# Substitutions in a minibinder against a nuclear transport factor 2 family protein

The target is a nuclear transport factor 2 family protein from Nocardiaceae.

Target sequence: MSDPTVADEQGPMLKLLAIEEIRQLKARYFRMLDTKDWDGFAAVFTPDAVLDSGAWTITGSDTIRDRVSASLEGITTVHHGHTAEITIDSPTTAHAIWAMADELHAGGHPERGLTGSGHYHEEYTQTDDGWRISRSQLTRLHISPLPGGFHVAIPGDN

Starting minibinder sequence: DEIEEVYEKAKKALEELKKDEDEANADKFFDYAQELWKLFLEDPDDFTEEQIQFALFFMQNLQ

Co-folded model of the target and the binder:
Amino acid sequence: MSDPTVADEQGPMLKLLAIEEIRQLKARYFRMLDTKDWDGFAAVFTPDAVLDSGAWTITGSDTIRDRVSASLEGITTVHHGHTAEITIDSPTTAHAIWAMADELHAGGHPERGLTGSGHYHEEYTQTDDGWRISRSQLTRLHISPLPGGFHVAIPGDN
Amino acid sequence: DEIEEVYEKAKKALEELKKDEDEANADKFFDYAQELWKLFLEDPDDFTEEQIQFALFFMQNLQ
Repeated sequence: MSDPTVADEQGPMLKLLAIEEIRQLKARYFRMLDTKDWDGFAAVFTPDAVLDSGAWTITGSDTIRDRVSASLEGITTVHHGHTAEITIDSPTTAHAIWAMADELHAGGHPERGLTGSGHYHEEYTQTDDGWRISRSQLTRLHISPLPGGFHVAIPGDN
Repeated sequence: DEIEEVYEKAKKALEELKKDEDEANADKFFDYAQELWKLFLEDPDDFTEEQIQFALFFMQNLQ
């Protein structure tokens, strides 16, 4: 049985370890998304995870994977998250706000797509297999077409 | 034209989803919205400003 005094001294360290695990979880989210590792992408979510758009929701890790993958077919993506504010609410629950920026580039038209910035508002649950995203809402500060918009072939143009 | 037809279907499907949030309505909305998004990536110059705003609205909230 653990000594209550030892548990008290380890409490802040356990929170720091959970925070680091959540940082690595979100790093995997971005890598799986951007490399189109759709099994790895689904695995960062709890099975009942909710992706909330503000206007609609997607429930379930398999459904999230299927809809995101279908929408990004043929698109090169780059997603970055920064300056996370992570709060451990209990031994098994946490929430965070991440600043983020992204770029999406159309296949065959690398000058076409969109860019934007915003925040992820997320909740996490610790499972037997580690921390997982249980809810995520992306809010946008801006989103716009990439500069140049169109590829125009002009003789002698750069 | 194909873009206008898909756009109107996506708009209608979104309105139906807002009235009745069930799986079939969600699937219908996402099918049309994803189709519109792919048309945008292929031929963005053929889109009106309203159609562009709808496609960006869909994508800004997905990932």

All structures and binding outcomes here are computational predictions, and none comes from an assay.

## F30Q, L56W and L62F

Problem: With the starting binder as the reference, what happens when F30Q in helix 2 is combined with L56W and L62F in helix 3?

Solution: Predicted affinity decreases sharply, and the reference stays. Originally, binder Phe30 rests against target Trp56, Ile58 and Arg67, while the two leucines meet target Leu114 and Val68. The new design cannot be placed reliably, so its contacts are unknown. Losing an aromatic ring or crowding the leucine sites could be responsible.

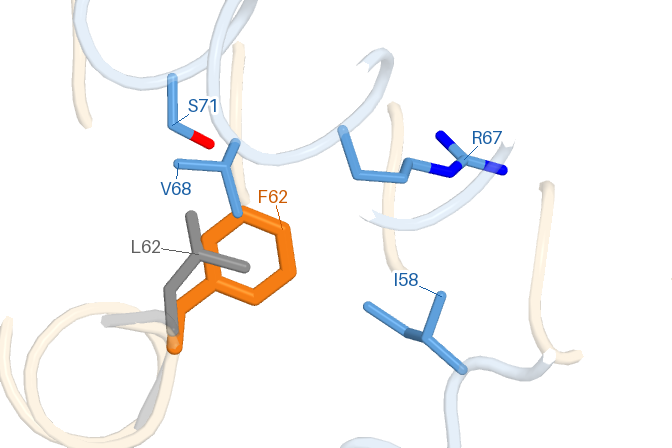
L62F is shown with the old side chain gray, the new one orange, and target Ile58, Arg67, Val68 and Ser71 blue. The close-ups each come from a single predicted structure, whose polar contacts are dashed; the text counts only contacts that most of the models share.

## Q34N

Problem: What does Q34N do by shortening an amide side chain in helix 2?

Solution: The substitution is predicted to be beneficial, and this design becomes the reference. Binder Gln34 hydrogen-bonds to target Ser71 and the backbone of target Arg67. Asparagine gives up the backbone bond but keeps the one to the serine and also nestles against it. The shorter amide seems to fit this narrow spacing better.

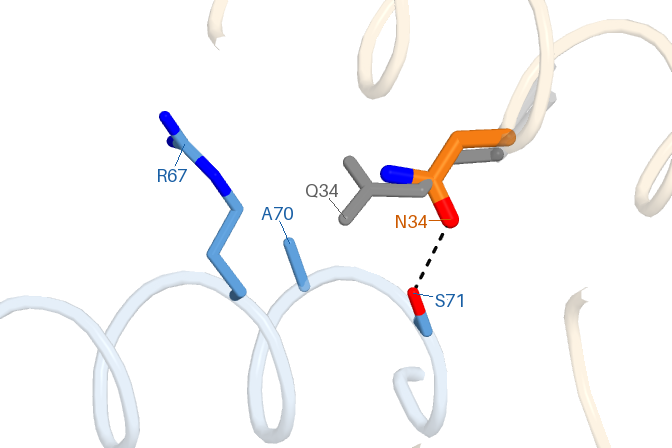
Q34N appears beside target Arg67, Ala70 and Ser71.

## D27Y

Problem: How does the binder fare when D27Y exchanges an acid in helix 2 for an aromatic ring?

Solution: Computed binding goes down, so aspartate stays. Binder Asp27 forms a salt bridge with target Arg67, whereas tyrosine lies against that arginine and target Thr63. Binder Phe30 also loses contact with target Trp56. The uncharged ring is apparently a poor replacement for the charge pair.

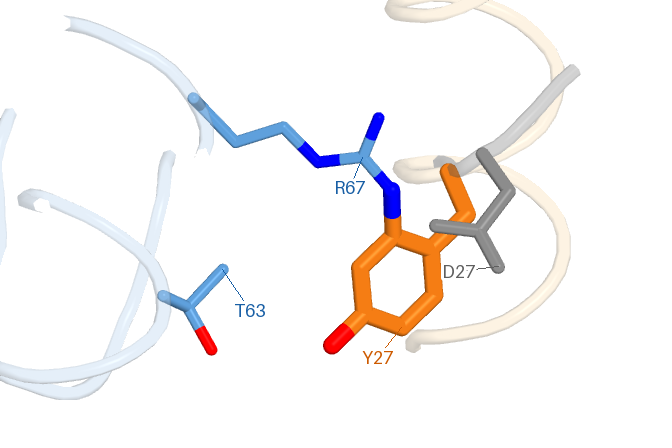
D27Y is drawn with target Thr63 and Arg67.

## E21N, D22S and F30M

Problem: What follows from E21N and D22S in the first loop, together with F30M in helix 2?

Solution: The design is predicted to bind more weakly and is set aside. Binder residue 21 only grazes target Thr57 in either form, and residue 22 has no lasting partner. Methionine meets target Trp56, Ile58 and Arg67, as phenylalanine does. Binder Asp31 gains a salt bridge to that arginine, while binder Asn34 loses its snug fit against target Ser71. These mixed changes reveal no single cause.

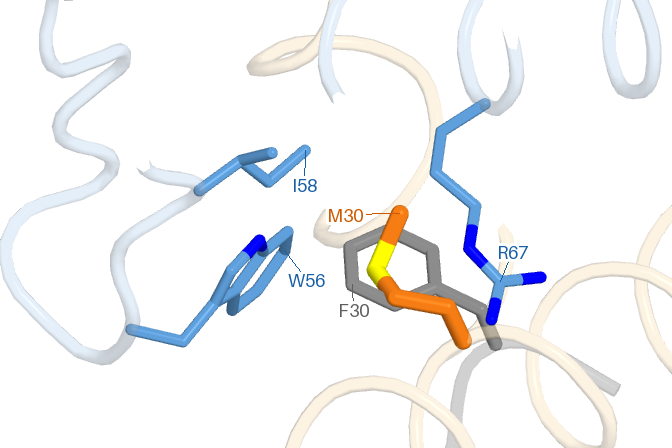
F30M is shown among target Trp56, Ile58 and Arg67.

## F29W

Problem: Does enlarging a helix 2 ring through F29W make a difference?

Solution: The substitution is predicted to be neutral, and the reference keeps Phe29. Both rings lean on target Trp56, and the larger one finds no further partner. Either aromatic surface seems sufficient.

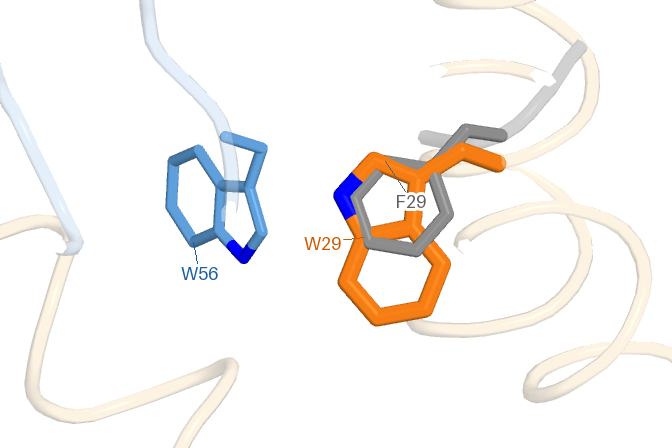
F29W appears next to target Trp56.

## Q60G

Problem: What is the effect of Q60G, which removes a side chain from helix 3?

Solution: Predicted affinity increases greatly, making this design the reference. Binder Gln60 lies against target Arg140 and Ile143, whereas glycine hydrogen-bonds to that arginine through its backbone. Binder Trp37, Leu41 and Leu56 gain contacts with target Gly113, Arg112 and Ser144, respectively. Glycine usually costs helix stability, but here removing bulk may let the binder settle closer.

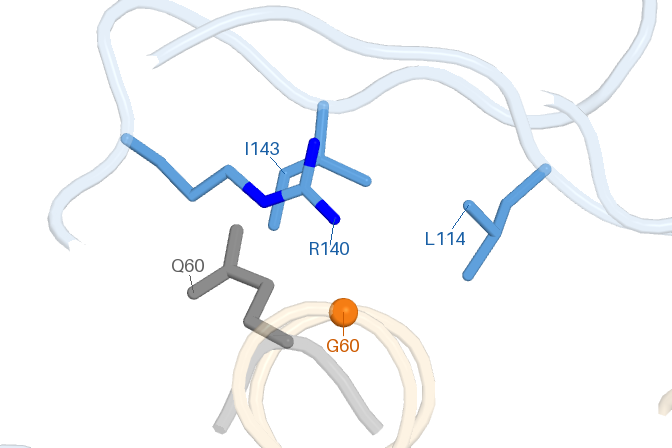
Q60G is drawn near target Leu114, Arg140 and Ile143.

## F30Y, N34R and E42D

Problem: How does a design with F30Y, N34R and E42D, all in helix 2, compare with the reference?

Solution: The modelled interaction gets much weaker, and none is kept. Binder Tyr30 retains the phenylalanine's contacts and adds a hydrogen bond to target Trp56. Binder Arg34 still bonds to target Ser71 and also reaches target Ala70 and the Arg67 backbone. Binder Asp42 preserves the backbone bond to target Arg112. Although binder Met59 leaves target Leu114, the contacts do not readily explain so large a decline.

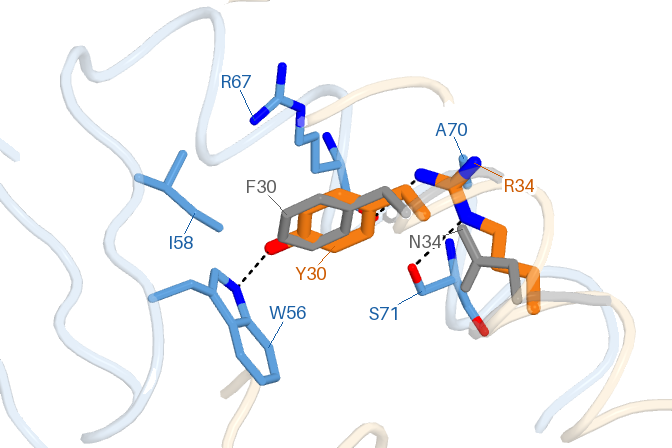
F30Y and N34R are shown with target Trp56, Ile58, Arg67, Ala70 and Ser71.

## F40Q, N61W and Q63V

Problem: What comes of combining F40Q in helix 2, N61W in helix 3 and Q63V at the C-terminus?

Solution: Computed binding goes down steeply, so the reference stands. Binder residue 40 loses its faint contact with target Gly113 and Pro145. Tryptophan extends beyond target Ser53 to Arg140 and Ile143. Valine keeps the backbone bonds to target Tyr29 and Tyr120 but trades target Leu72 and His79 for Val68. Binder Met59 separates from target Leu104 and Leu114, suggesting that the combination disturbs the seating of helix 3.

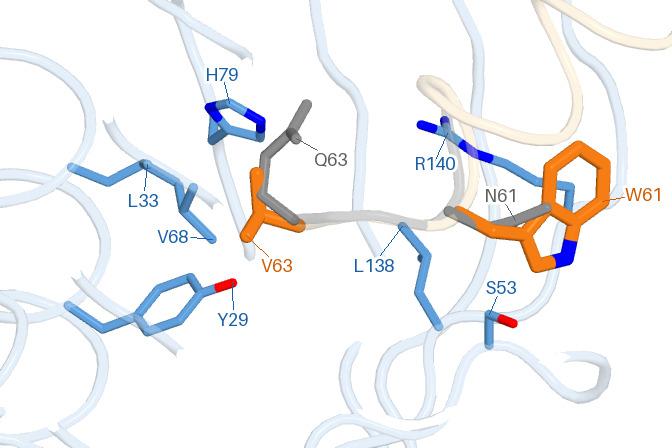
Q63V and N61W appear with target Tyr29, Leu33, Ser53, Val68, His79, Leu138 and Arg140.

## L14P

Problem: How does the binder respond to L14P in helix 1?

Solution: The substitution is predicted to be strongly deleterious and is discarded. Binder Leu14 only brushes target Ala55 and Trp56, and proline makes no persistent contact. Farther away, binder Phe57 and Asn61 lose their packing against target Trp56 and Ser53, respectively. Proline lacks the backbone hydrogen that a helix relies on, so it probably distorts the fold supporting the interface.

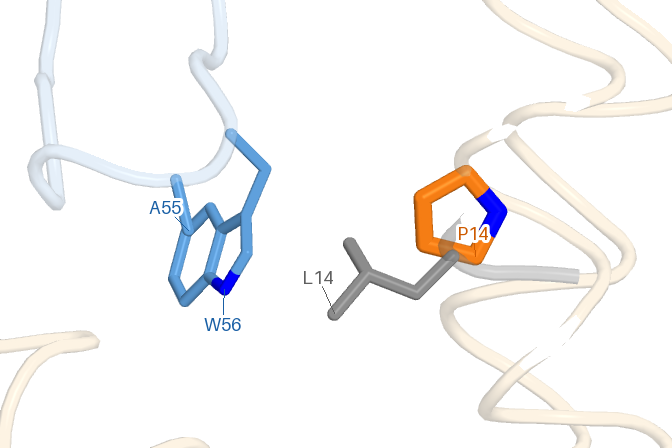
L14P is drawn beside target Ala55 and Trp56.

## N61H

Problem: What happens when N61H replaces a helix 3 amide with an imidazole ring?

Solution: Predicted affinity is essentially unchanged, and the reference keeps Asn61. Both side chains touch target Ser53. Histidine also reaches target Arg140, and the backbone of binder Gln63 gains a hydrogen bond to target His79, but these additions bring no evident advantage.

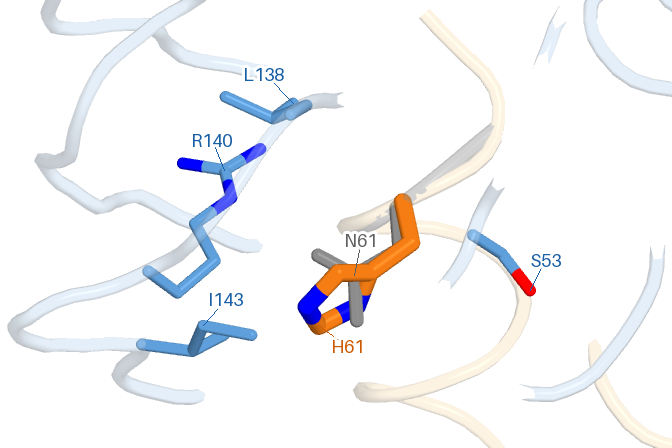
N61H is shown with target Ser53, Leu138, Arg140 and Ile143.

## L56R

Problem: What does L56R do by placing a positive charge in helix 3?

Solution: The design is predicted to bind far more weakly, so leucine stays. Binder Leu56 fits among target Leu114, Ile143, Ser144 and Pro145. Arginine keeps only the isoleucine and meets target Arg140. The binder shifts, and its Asn34 loses the bond to target Ser71. A largely nonpolar patch beside another positive charge is probably a poor home for arginine.

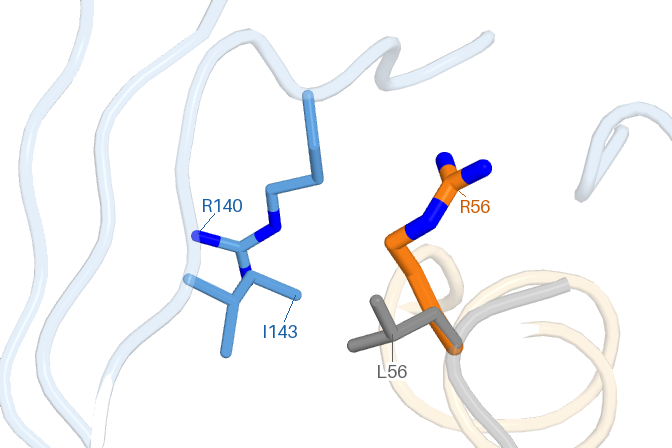
L56R appears near target Arg140 and Ile143, with the old binder overlaid on the new pose.

## E21N, F40W and L41V

Problem: What results when the loop substitution E21N accompanies F40W and L41V in helix 2?

Solution: The modelled interaction gets stronger, and all three enter the reference. Binder Asn21 hydrogen-bonds to target Thr57, where glutamate has no stable contact. Tryptophan rests on target Gly113 and Pro145, which the smaller phenylalanine only skims. Valine exchanges target Ile75 for His109, retaining target Ala106 and the backbone bond to target Arg112. The new bond and broader ring may both help, but their contributions cannot be separated.

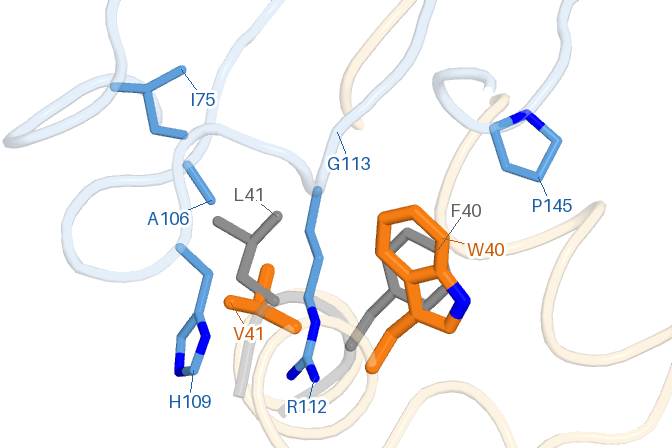
L41V and F40W are drawn with target Ile75, Ala106, His109, Arg112, Gly113 and Pro145.

## L17F

Problem: Does adding a ring to helix 1 through L17F change the prediction?

Solution: Computed binding holds about level, and the reference keeps Leu17. Phenylalanine sits against target Trp56, which leucine scarcely reaches, and binder Asn21 gains a bond to the backbone of target Thr57. With several binder rings already around that tryptophan, another may add little.

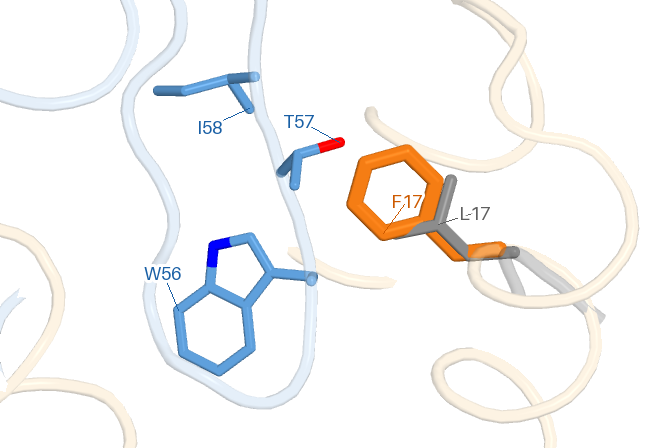
L17F is shown beside target Trp56, Thr57 and Ile58.

## E42Q

Problem: What is the effect of removing a charge near the end of helix 2 with E42Q?

Solution: The substitution is predicted to be neutral and is not adopted. Binder residue 42 hydrogen-bonds to target Arg112 through its backbone in both designs, which plausibly explains why its side-chain charge matters little.

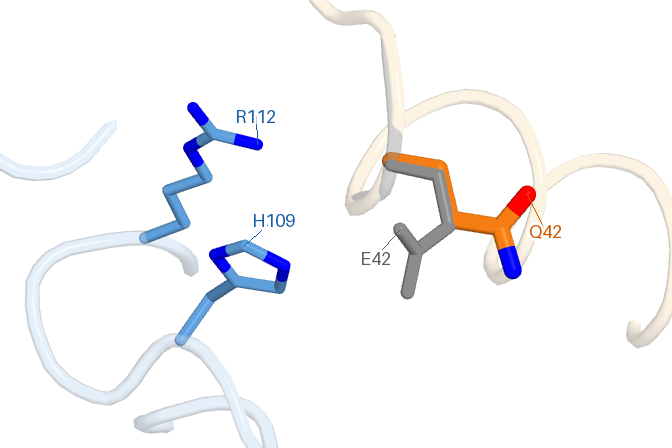
E42Q appears with target His109 and Arg112.

## W37T, M59F and L62Y

Problem: How does W37T in helix 2 combine with M59F and L62Y in helix 3?

Solution: Predicted affinity decreases greatly, leaving the reference in place. Binder Trp37 spans target Ile75, Gly113 and Leu114, but threonine reaches only the isoleucine. Binder Phe59 keeps methionine's nonpolar partners and loses target Ser71. Binder Tyr62 retains target Val68, adds target Trp56 and Ile58, and hydrogen-bonds to the serine. Either the missing indole or crowding by the new rings could account for the decline.

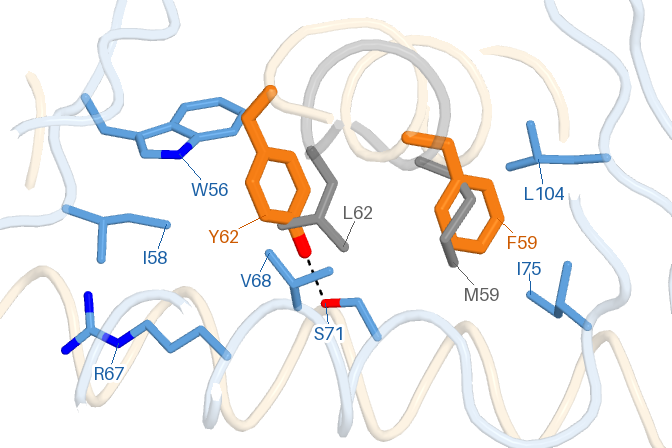
L62Y and M59F are drawn among target Trp56, Ile58, Arg67, Val68, Ser71, Ile75 and Leu104.

## F58I

Problem: What happens when F58I swaps a helix 3 ring for a branched side chain?

Solution: The modelled interaction gets weaker, so phenylalanine remains. Both residues touch target Trp56, but binder Leu14, Leu56 and Met59 lose contact with target Trp56, Ser144 and Ile75, respectively. The ring may help hold these other side chains in position.

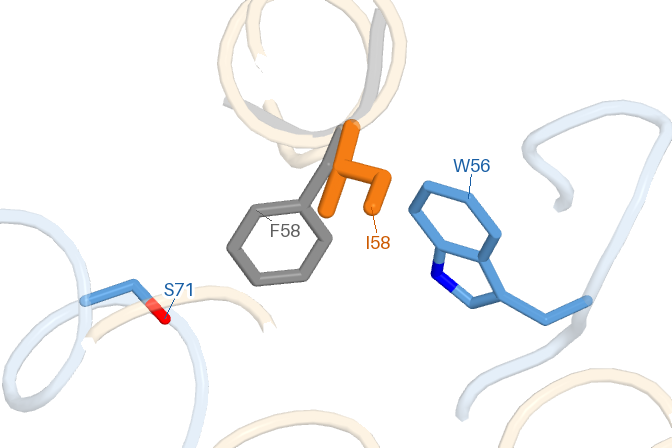
F58I is shown with target Trp56 and Ser71.

## L17K, E23S and L62V

Problem: How do L17K in helix 1, E23S in helix 2 and L62V in helix 3 fare together?

Solution: The combination is predicted to be deleterious and is dropped. Binder residue 17 trades a glancing contact with target Trp56 for a bond to the target Thr57 backbone, while binder Asn21 loses its bond to that threonine. Binder residue 23 stays at the fringe of target Arg67. Valine keeps target Ser71 but loses target Val68, so its shorter reach may contribute.

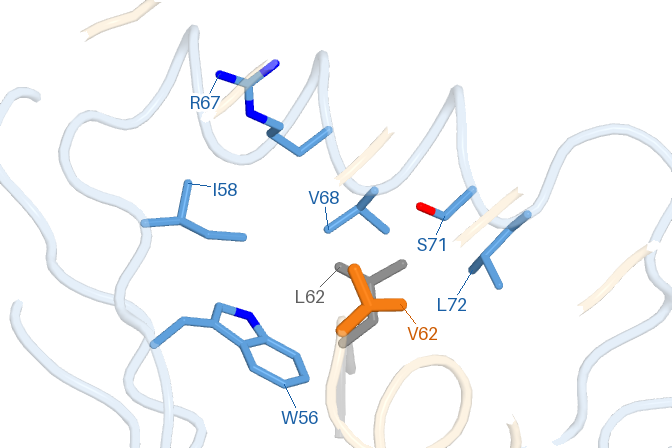
L62V appears among target Trp56, Ile58, Arg67, Val68, Ser71 and Leu72.

## F29I

Problem: What does F29I do by making an aromatic position in helix 2 aliphatic?

Solution: Computed binding goes down sharply, and the reference keeps Phe29. Isoleucine hardly reaches target Trp56, against which the ring sits. The binder shifts, its Leu14, Asn21 and Phe30 losing contacts with target Trp56, Thr57 and Ile58, respectively. Since tryptophan is tolerated here, the position seems to need a broad aromatic face.

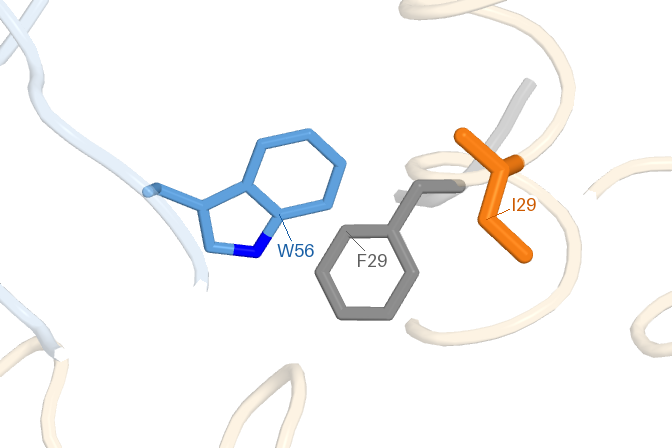
F29I is drawn beside target Trp56.

## The design with E21N, Q34N, F40W, L41V and Q60G

The best design carries these five substitutions and is predicted to bind far more tightly than the starting binder, with a confidently modelled interface.

Final sequence: DEIEEVYEKAKKALEELKKDNDEANADKFFDYANELWKLWVEDPDDFTEEQIQFALFFMGNLQ

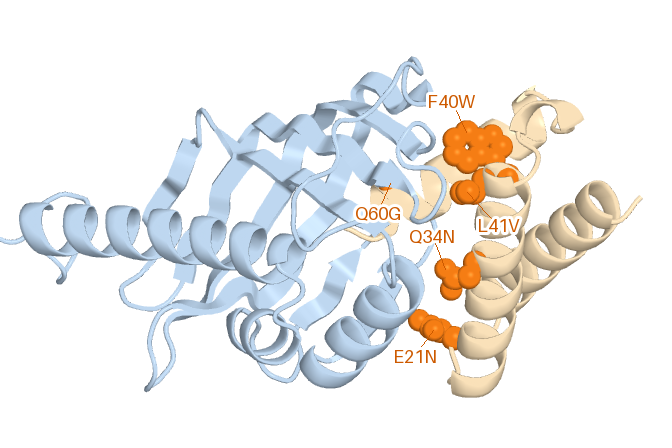
The whole final complex shows the target in pale blue, the binder in pale orange, and side chains that differ from the start as orange spheres.

## What does this target want from a binder?

The predictions favor aromatic rings around target Trp56, supplied by binder Phe29, Phe30, Phe57 and Phe58. They also favor nonpolar cover for target Ile75, Leu104, Leu114 and Ile143, shared among binder Trp37, Leu56 and Met59, with Leu62 reaching target Val68. Single substitutions support these preferences at binder positions 29, 56 and 58; the others rest on contacts or combined changes.

Among polar contacts, the predictions favor an acid at binder position 27 facing target Arg67 and a short amide at 34 facing target Ser71. Glycine is preferred to glutamine at 60, where the backbone bonds to target Arg140. Binder Asn61 and Gln63 add hydrogen bonds near the chain's end, and Asn21, Trp40 and Val41 are favored as a group.

The predictions argue against proline at binder position 14, tyrosine at 27, arginine at 56, and isoleucine at 29 or 58. Extra contacts alone are an unreliable guide, since phenylalanine at 17 and histidine at 61 both add them while predicted affinity stays about the same.